Biochemist: What surface does this 66-residue minibinder cover on its target, an mRNA-degrading endonuclease from Chloroflexota?

Target: MTECPDRGDLITCYFGDTSGHEQSGYRRALVLSPIVINYPSHLAIVCPTTNQKRGYPFEVDIPEGLKVTGVILVNQLRTVDWSSRNVEIIDHLPKYELSKVQSLIAKLIF

Starting binder: SIEAIIKGLSDEDLTEYIMMQIIKRALRRRMRRKKGKKEDKEEDEKFIRFLERMIRVFRKKLREAS

In silico complex, binder last:
């Protein structure tokens, strides 16, 4: 049974592509939108993660000790339908790093 | 963001505003597709109206902070 993801959750999610088969597959991501939005909308806003750190300013380090490693790619946020995408919640990002992600989003947009 | 701080808005407030806009647009796209059930479209429409109210509240806070 799929639980509704909440802001700060680290998930695995199936990323299908209707136009490109090379980008499909399960990926790890950070949930940015809160459960009060996610539950009624059946959507969640997420940022993917990667183990390939490049040192770019839009990368936020994931702290040691979590089931997800690497960096969060803040410039690659996207919307997913969590109820139909086989979402699994596997860990939770601490508040400090979550605040850094939120600050970076605000700077990128404004 | 120095401008957001000067206006009295936190980065969390700005991010919340952005996320509400993103979700609203995604819901409108979903509503246009014929494959959605009528009940789902009515629920999406109700939630869009809720989001529009919250966006108006956010904009009012911005005006009061300036």
């Amino acid at each position: 049974m799929t639980e509704c993801p909440d802001r700060g959750d680290l998930i695995t999610c199936y990323f299908g592509d209707t136009s490109g088969h090379e980008q499909s597959g399960y990926r790890r991501a950070l949930v940015l939108s809160p459960i009060v939005i996610n539950y009624p909308s059946h959507l969640a806003i997420v940022c993917p993660t990667t183990n390939q750190k490049r040192g770019y300013p839009f990368e936020v380090d994931i702290p040691e000790g979590l089931k997800v490693t690497g960096v969060i790619l803040v410039n690659q946020l996207r919307t997913v339908d969590w109820s139909s995408r086989n979402v699994e919640i596997i860990d939770h990002l601490p508040k400090y790093e979550l605040s850094k992600v939120q600050s970076l989003i605000a700077k990128l947009i404004f | 963001s120095i401008e957001a701080i000067i206006k009295g808005l936190s980065d969390e407030d700005l991010t919340e505003y952005i996320m509400m806009q993103i979700i609203k647009r995604a819901l409108r796209r979903r509503m246009r597709r014929k494959k959605g059930k009528k009940e789902d479209k009515e629920e999406d429409e109700k939630f869009i109206r809720f989001l529009e109210r919250m966006i108006r509240v956010f904009r009012k806070k911005l005006r009061e902070a300036s």

Structural biologist: A largely hydrophobic patch formed by target Leu32 to Ile45 and Gln102 to Phe110, bordered by Arg7. The binder's second helix lies across it, helped by the third. All structures and binding effects here come from structure prediction, not laboratory measurement.

Biochemist: Call the best design so far the parent. What happens with binder Ser1 to Pro plus Phe47 to Leu?

Structural biologist: Predicted binding is about unchanged, so the parent stays. Position 1 has no stable target contact. On the third helix, the smaller leucine keeps target Pro40 and Ser41 but loses Ile37.

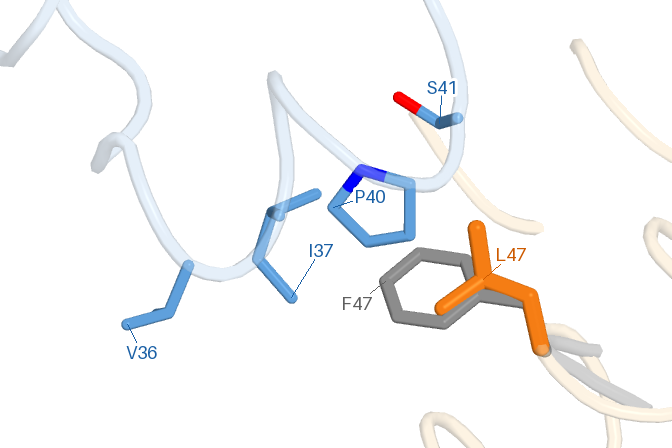
Phe47 to Leu beside target Ile37, Pro40 and Ser41, with the old side chain gray, the new orange and the target blue. In every panel, a dashed line is a polar contact in that particular model; the text follows the consensus of the predictions, so the two can differ.

Biochemist: And Glu16 to Tyr with Met19 to Trp?

Structural biologist: This mutant is predicted to bind worse. In the parent, Glu16 forms a salt bridge with target Arg7, and Met19 rests against target Leu32, Ser33 and Ile45. The mutant cannot be placed reliably, so lost charge pairing and crowding are only possible explanations.

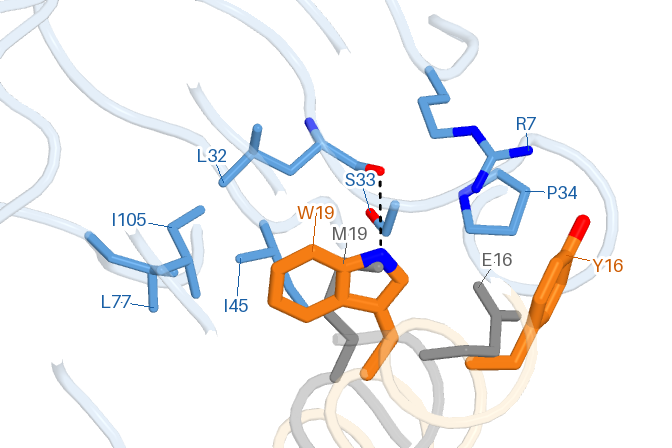
Glu16 to Tyr and Met19 to Trp near target Arg7, Leu32 and Ile45.

Biochemist: What about Ile6 to Arg, in the first helix?

Structural biologist: It is superior by the score and becomes the parent. Neither side chain holds a target contact, but binder Ile5 now meets target Phe110, and binder Thr15 settles against target Gln102. The benefit may be indirect.

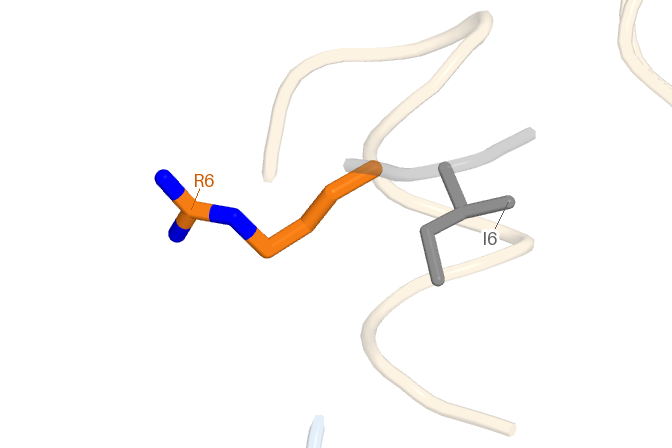
Ile6 to Arg, with the old binder overlaid on the new pose and no target residue nearby.

Biochemist: Glu12 to Arg with Ile23 to Met?

Structural biologist: Expected affinity falls. Methionine keeps isoleucine's contacts with target Ile37, Leu43 and Ile45, while the new arginine approaches target Arg7. Charge repulsion or methionine's greater flexibility could be responsible.

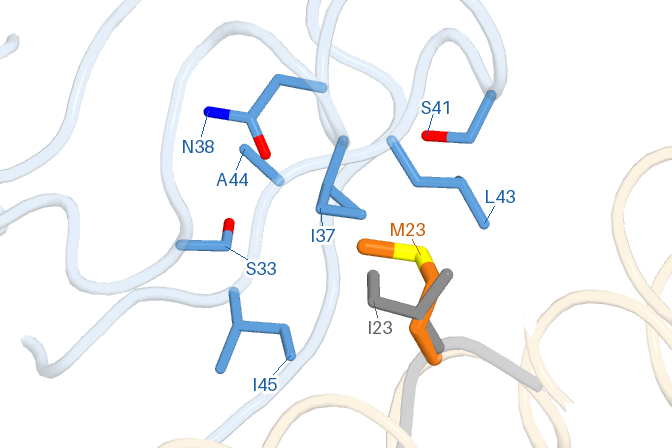
Ile23 to Met among target Ile37, Leu43 and Ile45.

Biochemist: How does Thr15 to Val fare?

Structural biologist: It is about level by the score and is not kept. Valine, similar in shape, still touches target Gln102 and Ile105 but cannot hydrogen-bond to the Gln102 backbone, suggesting that bond is dispensable.

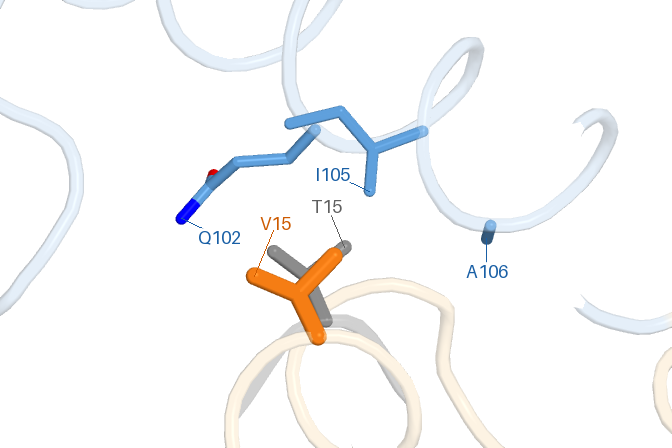
Thr15 to Val beside target Gln102 and Ile105.

Biochemist: Glu16 to His together with Ile22 to Met?

Structural biologist: That pair is predicted to bind far worse. Methionine extends beyond target Ile45 to Leu77 and Arg78, but histidine only grazes target Arg7. The lost salt bridge may matter, though neither mutation is isolated.

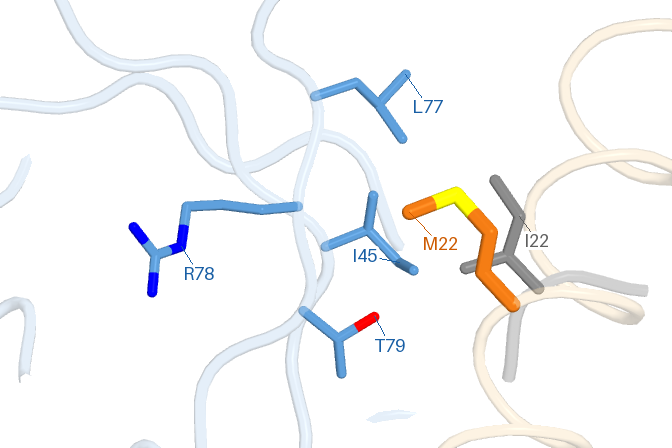
Ile22 to Met near target Ile45, Leu77 and Arg78.

Biochemist: What of Ile2 to Val, Glu12 to Asn and Arg30 to Tyr?

Structural biologist: They are expected to reduce affinity greatly. In the parent, Ile2 and Glu12 only brush the target, whereas Arg30 hydrogen-bonds to the backbone of target Ser41. Losing that bond could hurt, but the mutant's placement is too uncertain to tell.

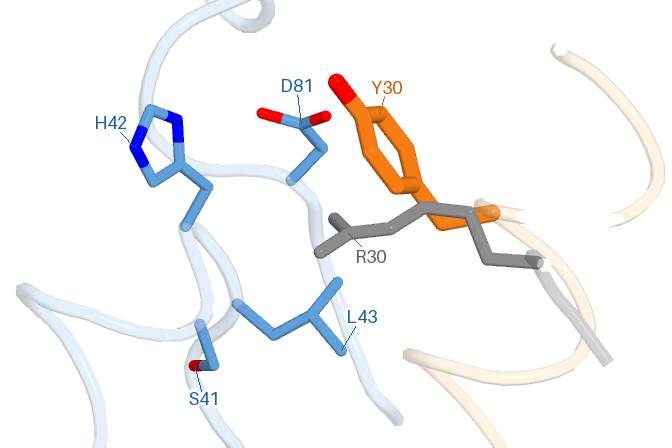
Arg30 to Tyr, overlaid on the parent's pose near target Ser41, His42 and Leu43.

Biochemist: And Ile18 to Leu?

Structural biologist: Predicted binding hardly moves, and the parent stays. Both isomers lie against target Ile109 and Phe110, which seem to accept either branching pattern.

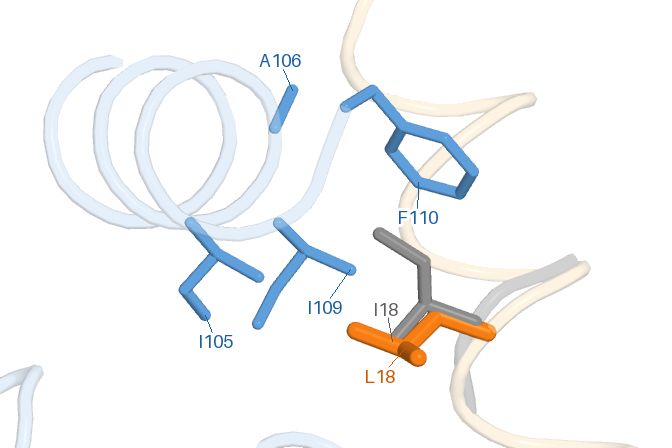
Ile18 to Leu beside target Ile109 and Phe110.

Biochemist: Phe50 to Trp, in the third helix?

Structural biologist: It roughly ties by the score and is set aside. Neither ring makes lasting contact with the target.

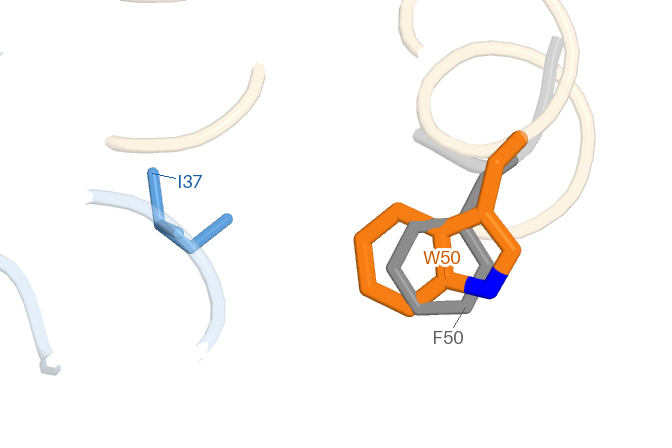
Phe50 to Trp, shown with target Ile37.

Biochemist: What about Glu12 to Leu with Ile23 to Tyr?

Structural biologist: This mutant is far inferior by the score. Leucine meets target Gln102, and tyrosine adds hydrogen bonds to target Ser33, Asn38 and the Leu43 backbone. However, binder Asp11 loses its hydrogen bond to target Ser103, and binder Ile5 and Met19 each lose a contact. Perhaps the bulky ring shifts the helix, costing more than its new bonds repay.

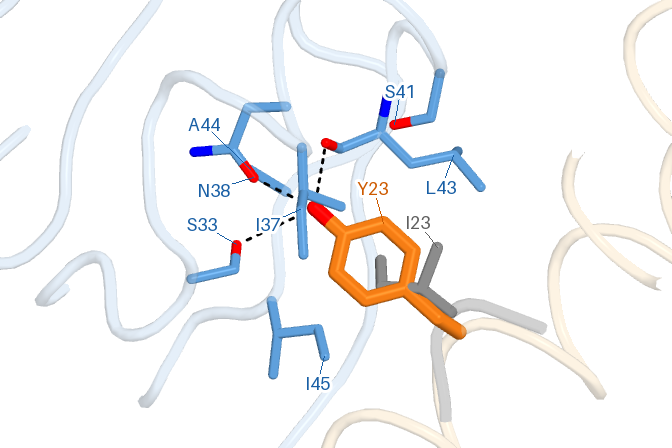
Ile23 to Tyr among target Ser33, Asn38 and Leu43.

Biochemist: Suppose Thr15 to Val is combined with Glu43 to Arg?

Structural biologist: The combination is predicted to bind better, and both mutations carry forward. Valine again rests on target Gln102 and Ile105. The third-helix arginine skims target Pro40 and His42, where glutamate had no stable contact. Since valine alone is neutral, arginine probably helps, by itself or jointly, though such light contact hardly explains why.

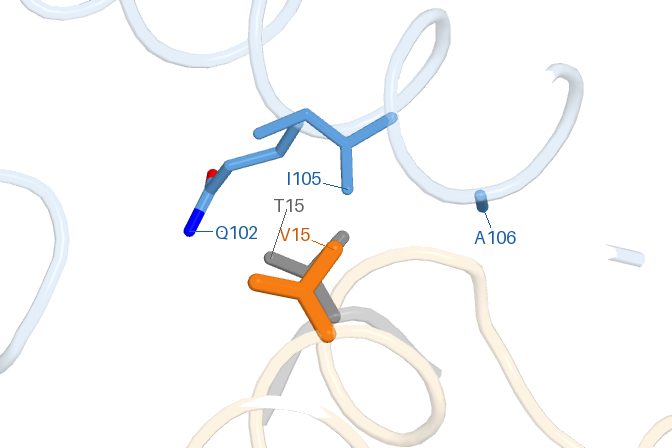
Thr15 to Val near target Gln102, Ile105 and Ala106.

Biochemist: Arg6 to Tyr with Ile23 to Phe?

Structural biologist: These are expected to reduce affinity. In this parent, Arg6 touches target Phe110 and hydrogen-bonds to the backbone of target Ala106; tyrosine keeps only the Phe110 contact. Phenylalanine adds target Ser33 to isoleucine's neighbors but may fit them less comfortably.

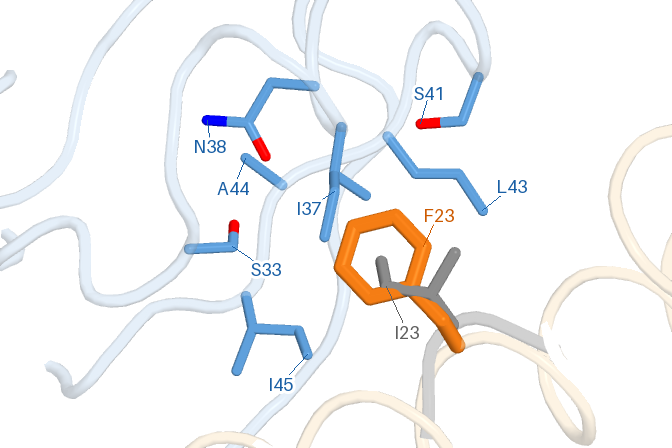
Ile23 to Phe among target Ser33, Ile37, Leu43 and Ile45.

Biochemist: And Arg6 to Phe with Phe47 to Ile?

Structural biologist: Predicted binding is worse. The bond to target Ala106 disappears again, and isoleucine at 47 fails to reach target Ile37. Leucine there loses the same contact without evident cost, which casts suspicion on position 6.

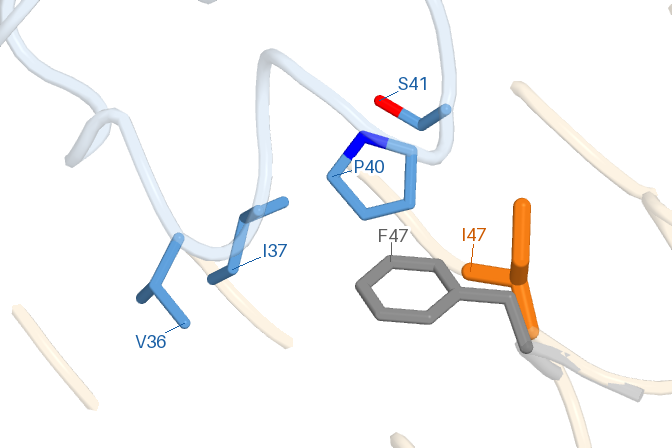
Phe47 to Ile beside target Ile37, Pro40 and Ser41.

Biochemist: How about Ile2 to His with Met19 to Ile?

Structural biologist: Superior by the score, this becomes the parent. Position 2 lets go of target Phe110, while binder Tyr17 regains contact with it. Ile19 keeps target Leu32, Ser33 and Ile45 and adds Pro34. A compact, branched side chain may suit that spot, although either mutation could contribute.

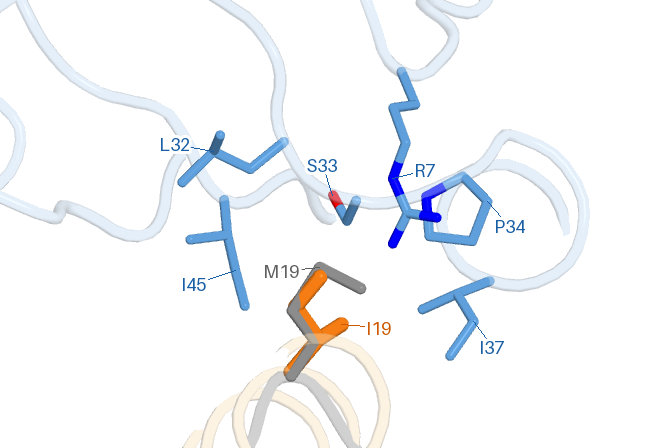
Met19 to Ile near target Leu32, Ser33, Pro34 and Ile45.

Biochemist: What does Phe50 to Trp do in this parent?

Structural biologist: Expected affinity is again much the same, so phenylalanine stays. The position still has no stable target contact.

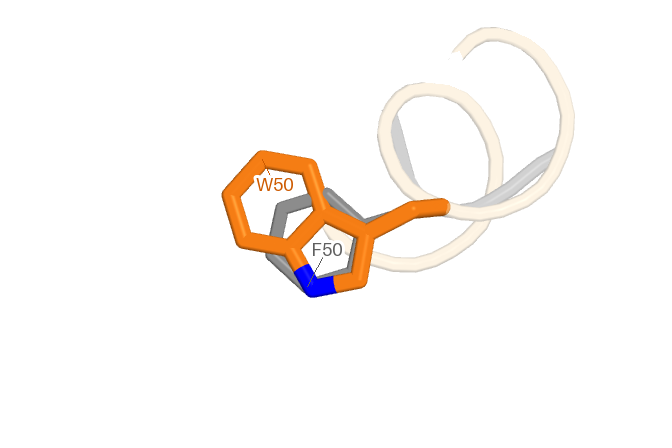
Phe50 to Trp, with no target residue close enough to draw.

Biochemist: Glu3 to Arg, Glu16 to Leu and Ile18 to Leu?

Structural biologist: Together they are expected to enhance affinity, and all are kept. Position 3 stays off the interface, and Leu18 retains target Ile109 but loses Phe110. Leu16 gives up the salt bridge and covers target Pro34, which binder Ile19 releases. Meanwhile, binder Glu12 takes over the pairing with target Arg7, plausibly freeing position 16 to be hydrophobic.

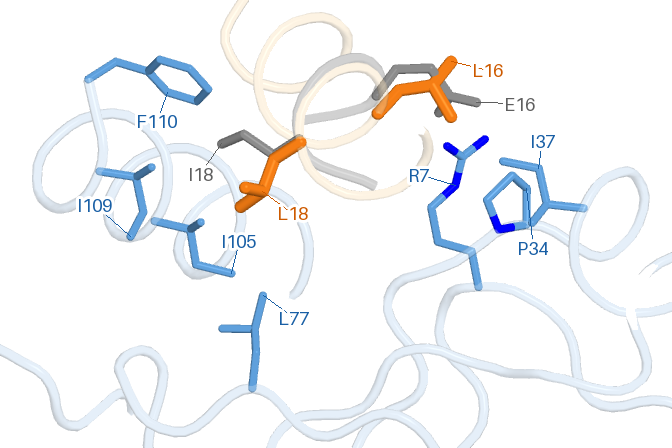
Glu16 to Leu and Ile18 to Leu near target Arg7, Pro34, Ile109 and Phe110.

Biochemist: Which design is best overall?

Structural biologist: That last mutant, predicted to bind far better than the start, with a confidently modelled interface. It carries His2, Arg3, Arg6, Val15, Leu16, Leu18, Ile19 and Arg43.

Final binder: SHRAIRKGLSDEDLVLYLIMQIIKRALRRRMRRKKGKKEDKERDEKFIRFLERMIRVFRKKLREAS

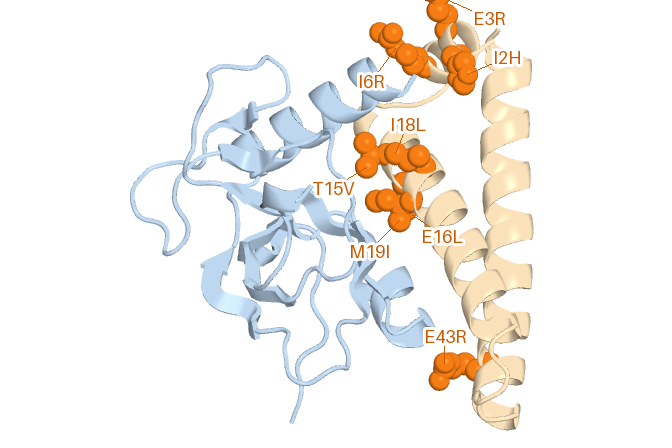
The final complex, with the target pale blue, the binder pale orange and the mutated side chains as orange spheres.

Biochemist: So what does this target want from a binder?

Structural biologist: The predictions favor a helical face of branched hydrophobic side chains. Binder Val15 and Leu18 cover target Ile105 and Ile109, binder Leu16 covers target Pro34, and binder Ile19, Ile22, Ile23 and Leu27 span the patch around target Leu43 and Ile45. At the flanks, binder Leu14 and Tyr17 meet target Phe110, and binder Phe47 meets target Pro40.

Polar contacts frame that face: binder Asp11 with target Ser103, binder Arg30 with the backbone of target Ser41, and an acid at binder position 12 or 16 with target Arg7. Arginine is also favored at binder position 6, although its contacts vary.

The predictions argue against a positive charge near target Arg7, leaving that arginine without an acidic partner, and aromatic rings at binder positions 6, 19 or 23. Those cautions are inferences, since each comes from mutations made in combination.